The binder covers a helical surface on a DUF86 domain-containing protein from Actinomyces, where acidic side chains mingle with neutral polar and hydrophobic ones. All structures and outcomes here are computational predictions, with no experiment behind them.

The target sequence is: MRLTAYQLCQEALLHCERARRYAERDLSDPVVVDAIALRMAAMIDVLHRLPDSVRQECFGDEWGDIWGMRNRIVHGYMTVDPRVITLTVQQDLAQVEHEVRCWMQDHAQ

The binder, a nanobody, starts as: QVQLVESGGGLVQAGGSLRLSCAASGSIVSKKISGWYRQAPGKQRELVAAIRSSGYASYADSVKGRFTLSRDNAKNTVYLQMNSLKPEDTAVYYCNVGIMKSYWGQGTQVTVSS

A model of the two together, with the target as the first chain:
Amino acid sequence: MRLTAYQLCQEALLHCERARRYAERDLSDPVVVDAIALRMAAMIDVLHRLPDSVRQECFGDEWGDIWGMRNRIVHGYMTVDPRVITLTVQQDLAQVEHEVRCWMQDHAQ
Amino acid sequence: QVQLVESGGGLVQAGGSLRLSCAASGSIVSKKISGWYRQAPGKQRELVAAIRSSGYASYADSVKGRFTLSRDNAKNTVYLQMNSLKPEDTAVYYCNVGIMKSYWGQGTQVTVSS
Repeated sequence: MRLTAYQLCQEALLHCERARRYAERDLSDPVVVDAIALRMAAMIDVLHRLPDSVRQECFGDEWGDIWGMRNRIVHGYMTVDPRVITLTVQQDLAQVEHEVRCWMQDHAQ
Repeated sequence: QVQLVESGGGLVQAGGSLRLSCAASGSIVSKKISGWYRQAPGKQRELVAAIRSSGYASYADSVKGRFTLSRDNAKNTVYLQMNSLKPEDTAVYYCNVGIMKSYWGQGTQVTVSS
């Protein structure tokens, strides 16, 4: 049985919350940065399982850039700069979380 | 290269209103998620409001009912109407367009006196 779009959003937000909590730790510690990257990739993988229409409502044309970040993390590229991870969690994650929460509020069960 | 130019900040008394504007030099407002962030001294930057490419706007709980986000795609401009301002709204407000490959303004100061 597949998770509903609402349930997938809930799962994505659990990963998002963990990434945000890890970002309160010492960001110069590479273990912390790796943990954040893992949670961001997991969040994006869950969002990838959403119906296309739900992703369009949440992110519009931005989905390609979000998916591209996940691919850089998951494929273990030596070129992923830890500062890209920390800036993304500090500047961009809140926007992703906000759009998901707004969709959930509009579609509350 | 796209530039974002913010305007409309300033000093206002509690209960007052301000309208912030963010004009983009390119046609990116209709295609990307746009919004406003704010950062008070000693605090982390927080999302205030965002408008999707569809035109749907959403808000942080702390500003719902007081702030209204809108855009004019023909002018490549995003607006934040801020009503019933409180001293806790005092911050530098930043315009933002896009996610992951985003553009940011320089920030405009909003100061709300009691």

Numbering is sequential along each chain and follows no antibody scheme. Each candidate is made from the incumbent, the best design so far, and compared with it. Substitutions are always in the binder.

The first candidate combines S53A in CDR2 with I99Q in CDR3, and there is reason to expect weaker binding. Binder S53 only grazes target G60, whereas I99 nestles against target E62, I66, Q95 and V96. The candidate cannot be placed reliably on the target. A polar amide among partly hydrophobic neighbours is the likelier culprit, but the two changes are not separated.

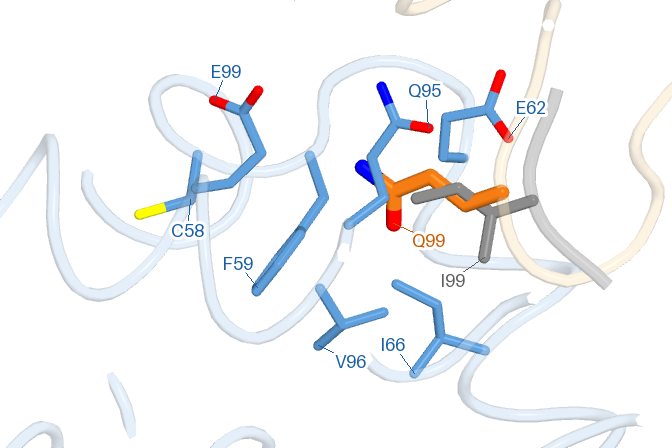
I99Q is shown near target F59, E62, I66, Q95 and V96, with the old side chain gray, the new one orange and target residues blue. These views use one predicted model apiece and draw its polar contacts as dashes; the text goes by what most predictions agree on, which may be fewer bonds.

Honestly, the I99F mutant looks like a step backward in predicted binding. Phenylalanine keeps the position hydrophobic, yet no dependable binding pose emerges. The space beside target I66 and V96 probably selects for shape as well, and a flat ring is a poor copy of branched isoleucine.

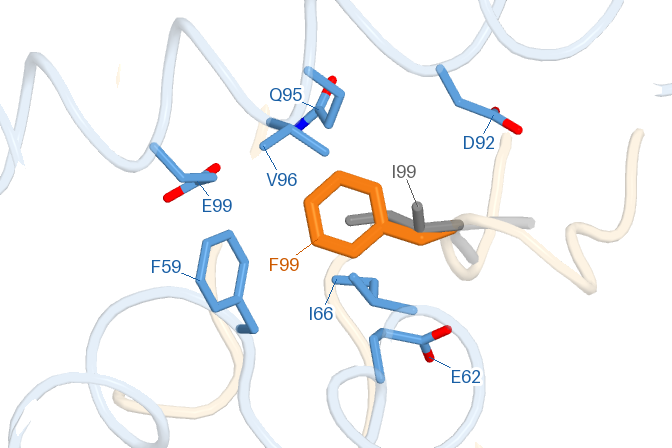
I99F is shown among target F59, E62, I66, Q95 and V96.

The model says M100Y with K101H, both in CDR3, weakens the interface. Binder M100 lies across target D65, I66, M69 and T88, while K101 touches D65 but sits near the like charge of target R72. The new pose is uncertain. Stiffening the methionine into a ring or losing the lysine's charge beside D65 could each be responsible.

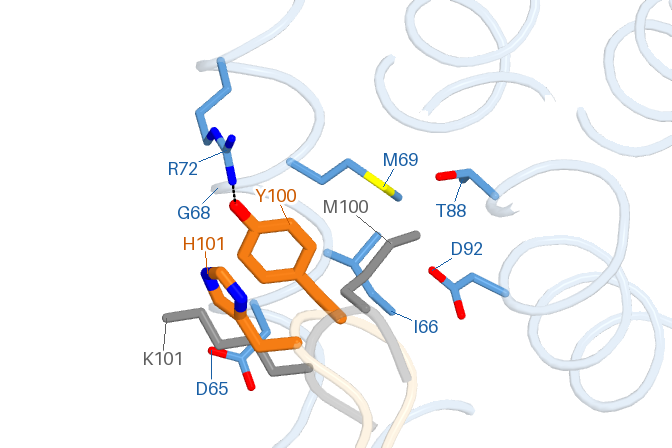
M100Y and K101H are shown near target D65, I66, M69, R72 and T88.

Our calculations indicate that Y56R with Y59N, both in CDR2, favors complex formation. At binder position 56, a hydrogen bond to target D106 becomes a salt bridge, while position 59 only brushes target H98 before and after. Elsewhere, binder I33 gains a backbone hydrogen bond to target E62, and I99 loses touch with V96. The charge pair is a tempting explanation, but this candidate cannot divide the credit. Both substitutions carry forward.

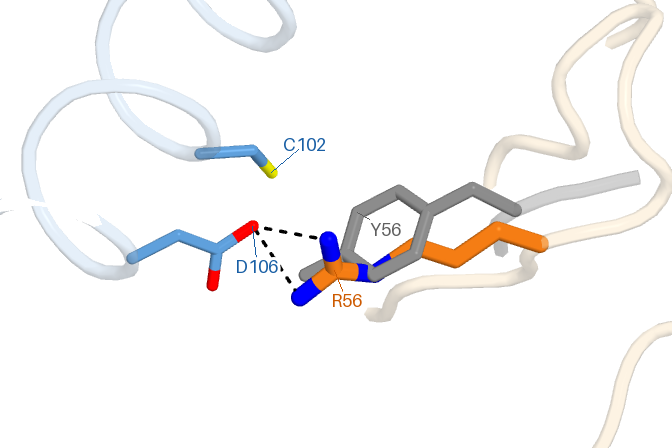
Y56R is shown beside target C102 and D106.

As far as predicted binding goes, R52L in CDR2 with G98R in CDR3 is severely detrimental. Binder R52 forms a salt bridge with target E99 and a hydrogen bond to its backbone, and leucine's side chain can do neither. Binder G98 just skims target E62, where a bulky replacement might distort the loop. With no trustworthy pose, either remains suspect.

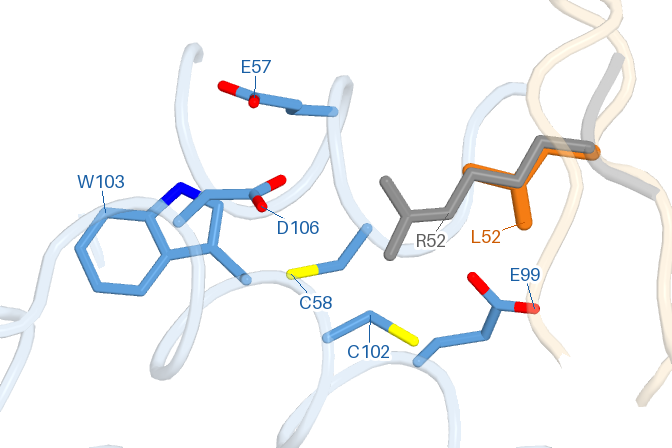
R52L is shown near target E57, C58 and E99, with the variant laid onto the earlier design's pose.

With K32Y in CDR1, the binder is expected to bind less tightly, and the incumbent stays. Binder K32 rests against target E62, and the tyrosine version finds no convincing placement. A flexible, positive side chain plausibly suits this acidic spot better than a neutral ring.

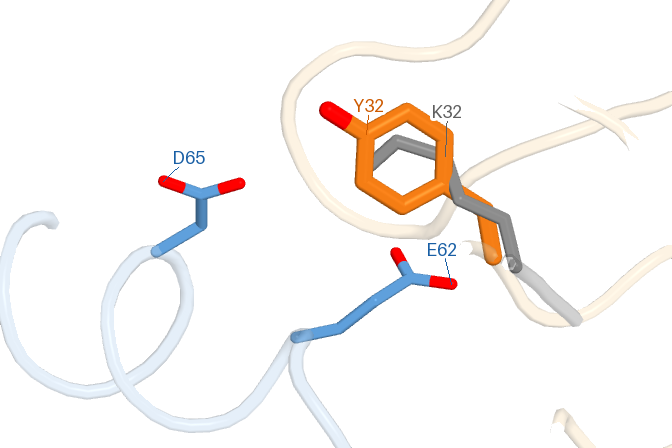
K32Y is shown beside target E62 and D65.

There is reason to expect that R56G with I99M makes binding weaker. Glycine gives up the salt bridge to target D106, and methionine replaces the branched side chain that meets target E62, I66 and Q95. The pose is too uncertain to show which matters, though the result fits a preference for isoleucine.

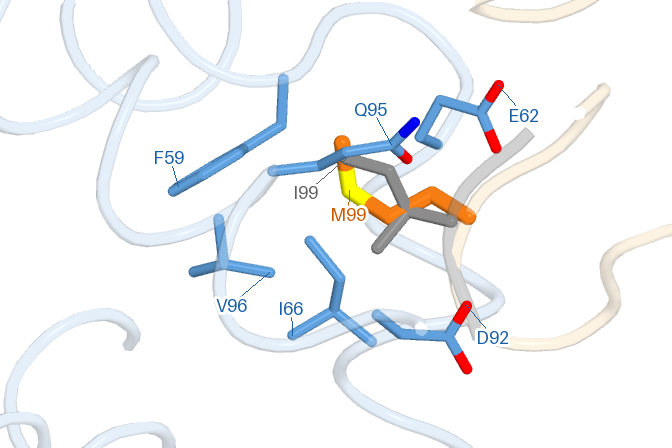
I99M is shown among target F59, E62, I66, Q95 and V96.

The N96F mutant, altered at the base of CDR3, looks like a step backward in the predictions. Binder N96 has no steady contact with the target, and the mutant has no reliable pose, so contacts do not explain the result. A large ring here may disturb how the loop sits.

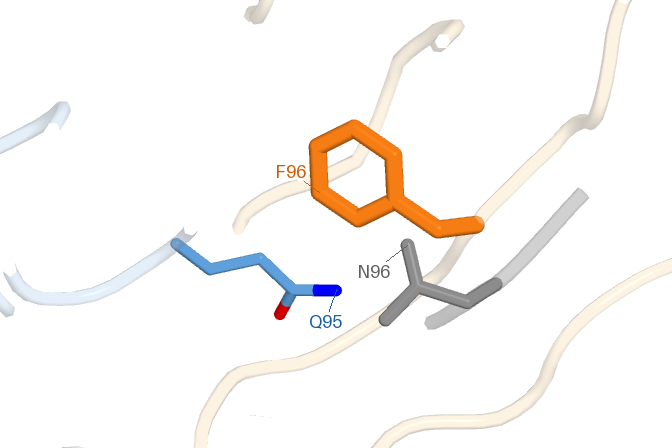
N96F is shown near target Q95.

The model says R52Q greatly strengthens the interface. Binder R52 had a salt bridge with target E99; glutamine hydrogen-bonds to that residue and also to the backbone of target E57 and C58. Binder M100 gains contact with target D92, while the R56 salt bridge to D106 disappears. A shorter amide that can both donate and accept hydrogen bonds apparently fits better than the charged arginine. Q52 joins the incumbent.

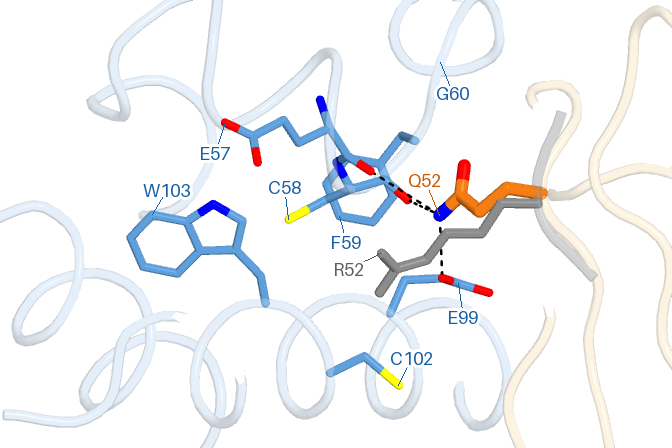
R52Q is shown among target E57, C58, F59 and E99.

Our calculations indicate that N59Y, restoring the original tyrosine, disfavors complex formation. Either residue only brushes target H98. Binder R56 regains its salt bridge to D106, but binder Y37, L47 and M100 lose contacts with target Q91, A94 and D92, respectively. The effect seems indirect, and it suggests that asparagine contributed to the earlier paired gain.

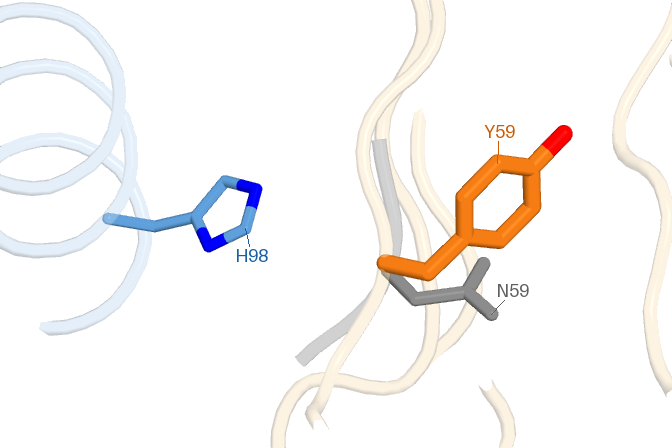
N59Y is shown beside target H98.

For predicted binding, K32R with I33R in CDR1 is beneficial. Binder R32 adds a salt bridge to the existing contact with target E62. R33 gives up isoleucine's contact with target F59 but keeps the backbone hydrogen bond to E62 and forms a salt bridge with target E99. Binder Y37 and N96 engage target Q95, and binder I99 picks up F59.

Pairing arginines with glutamates plausibly explains the gain, though neither is tested alone. The Y37, L47 and M100 contacts lost with N59Y vanish here too, so they cannot be essential. Both arginines carry forward.

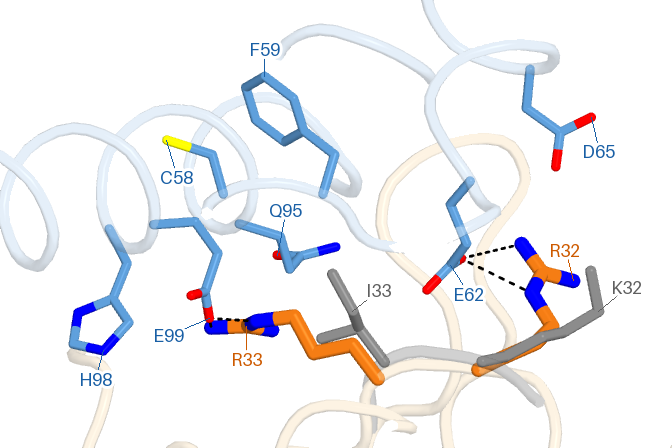
K32R and I33R are shown near target F59, E62, Q95 and E99.

With S102K in CDR3, the binder is expected to bind much less tightly. Binder S102 hydrogen-bonds to target D92, Q95 and the backbone of Q91, whereas lysine merely grazes Q95. Contacts shift elsewhere too: binder R32 gains a salt bridge to target D61, but Q52 loses its bond to the E57 backbone. Even beside an aspartate, a long positive side chain seems unable to replace a small, well-placed hydroxyl.

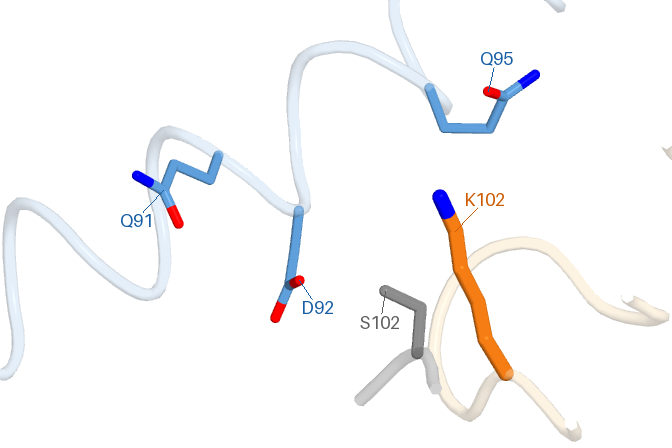
S102K is shown beside target Q91, D92 and Q95.

There is reason to expect that R32H with I99L makes binding far weaker. Histidine reduces the salt bridge with target E62 to a hydrogen bond. Leucine keeps much of isoleucine's packing but loses target I66 and the backbone hydrogen bond to Q95. Binder S102 and W104 also let go of the target's Q91 backbone. These conservative-looking changes may unsettle the wider interface, though their shares are unknown.

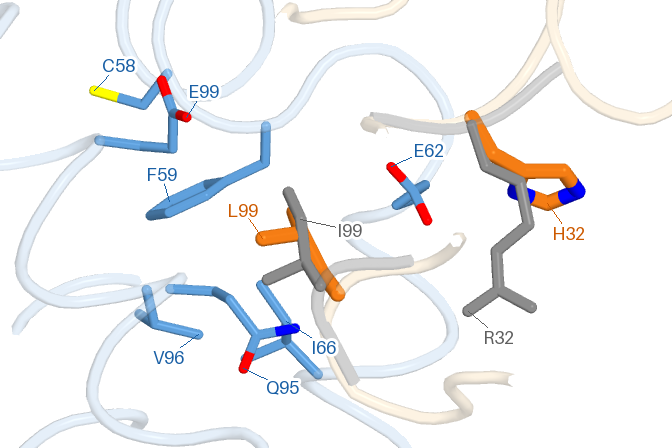
R32H and I99L are shown near target F59, E62, I66, Q95 and V96.

Honestly, the R32Y and N96Y double mutant looks like a long step backward in modelled binding. It removes the charge that pairs with target E62 and puts a ring where binder N96 now touches target Q95. No credible pose results, echoing the separate losses with aromatic residues at these positions.

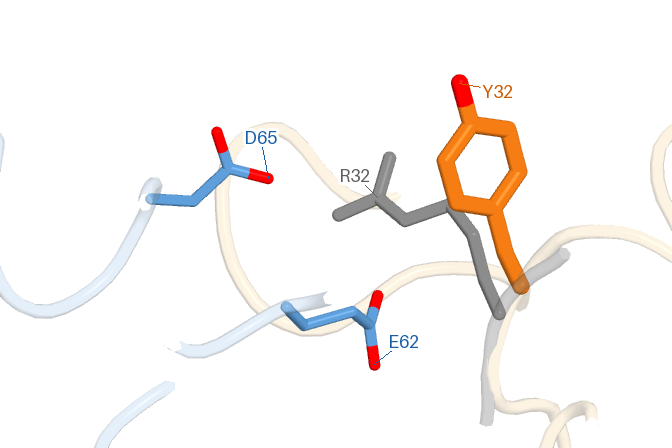
R32Y is shown beside target E62 and D65.

The model says R56L with G98N sharply weakens the interface. Both original residues make only glancing contact, binder R56 with target E57 and D106, and G98 with target E62 and Q95. The new pose is unresolved, so contacts say little. Both candidates that replace G98 fare very badly, hinting that the loop needs glycine, but each carries another substitution.

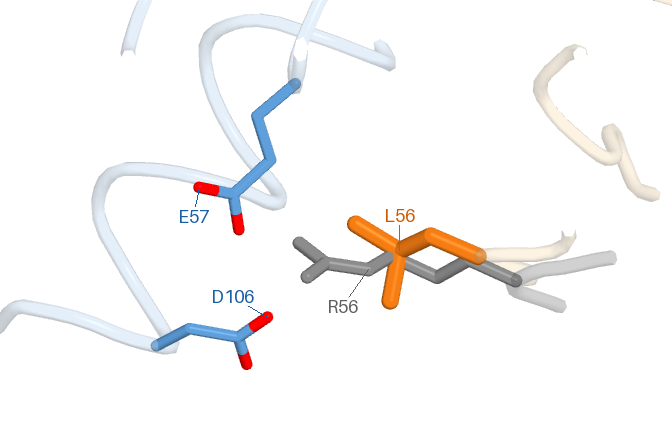
R56L is shown near target E57 and D106.

Our calculations indicate that R56Y is roughly neutral toward complex formation, so the incumbent keeps its arginine. Tyrosine exchanges slight contact with target E57 and D106 for a hydrogen bond to D106. In this background, binder position 56 appears not to need a charge.

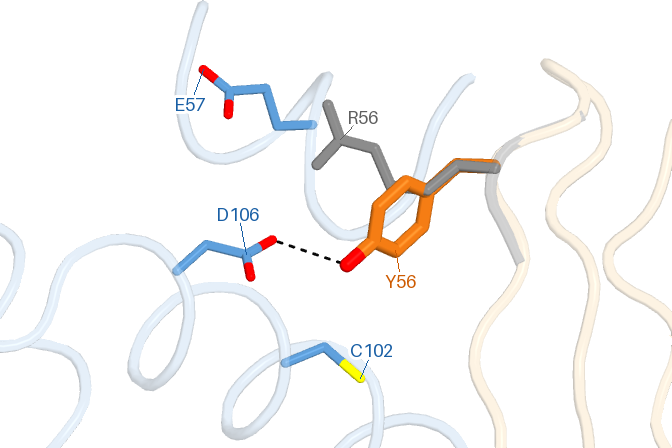
R56Y is shown near target E57, C102 and D106.

The best design overall carries K32R, I33R, R52Q, Y56R and Y59N. Its predicted binding is far better than that of the start, and its interface is modelled with confidence.

Its sequence is: QVQLVESGGGLVQAGGSLRLSCAASGSIVSKRRSGWYRQAPGKQRELVAAIQSSGRASNADSVKGRFTLSRDNAKNTVYLQMNSLKPEDTAVYYCNVGIMKSYWGQGTQVTVSS

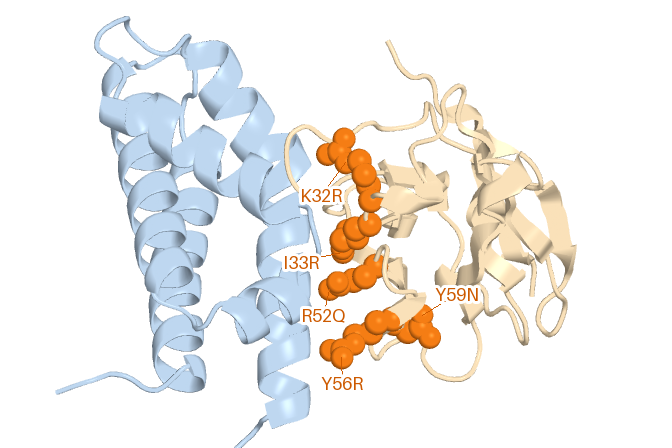
The whole final complex is shown with the target pale blue, the binder pale orange and side chains that differ from the start as orange spheres.

Against this target, the predictions favor positive charge at particular spots: arginines at binder positions 32 and 33, taken together, meet target E62 and E99. They favor neutral hydrogen bonding at others, with binder Q52 reaching target E99 and the E57 and C58 backbone, and the small S102 serving target Q91, D92 and Q95. The hydrophobic centre is best filled, among the residues tried, by binder I99 against target F59, I66 and V96, with M100 alongside on I66 and M69. Framework residues Y37, L47 and W104 add contacts with target Q95, H98 and Q91, respectively, but are never varied.

At the edge, binder position 56 accepts arginine or tyrosine, and position 59 prefers asparagine to tyrosine. The predictions argue against aromatic rings at binder positions 32, 96 and 99, against lysine at 102 and, more tentatively, against replacing G98 or M100. Although the surface is acidic, they reward a salt bridge only where the side chain also seems to fit.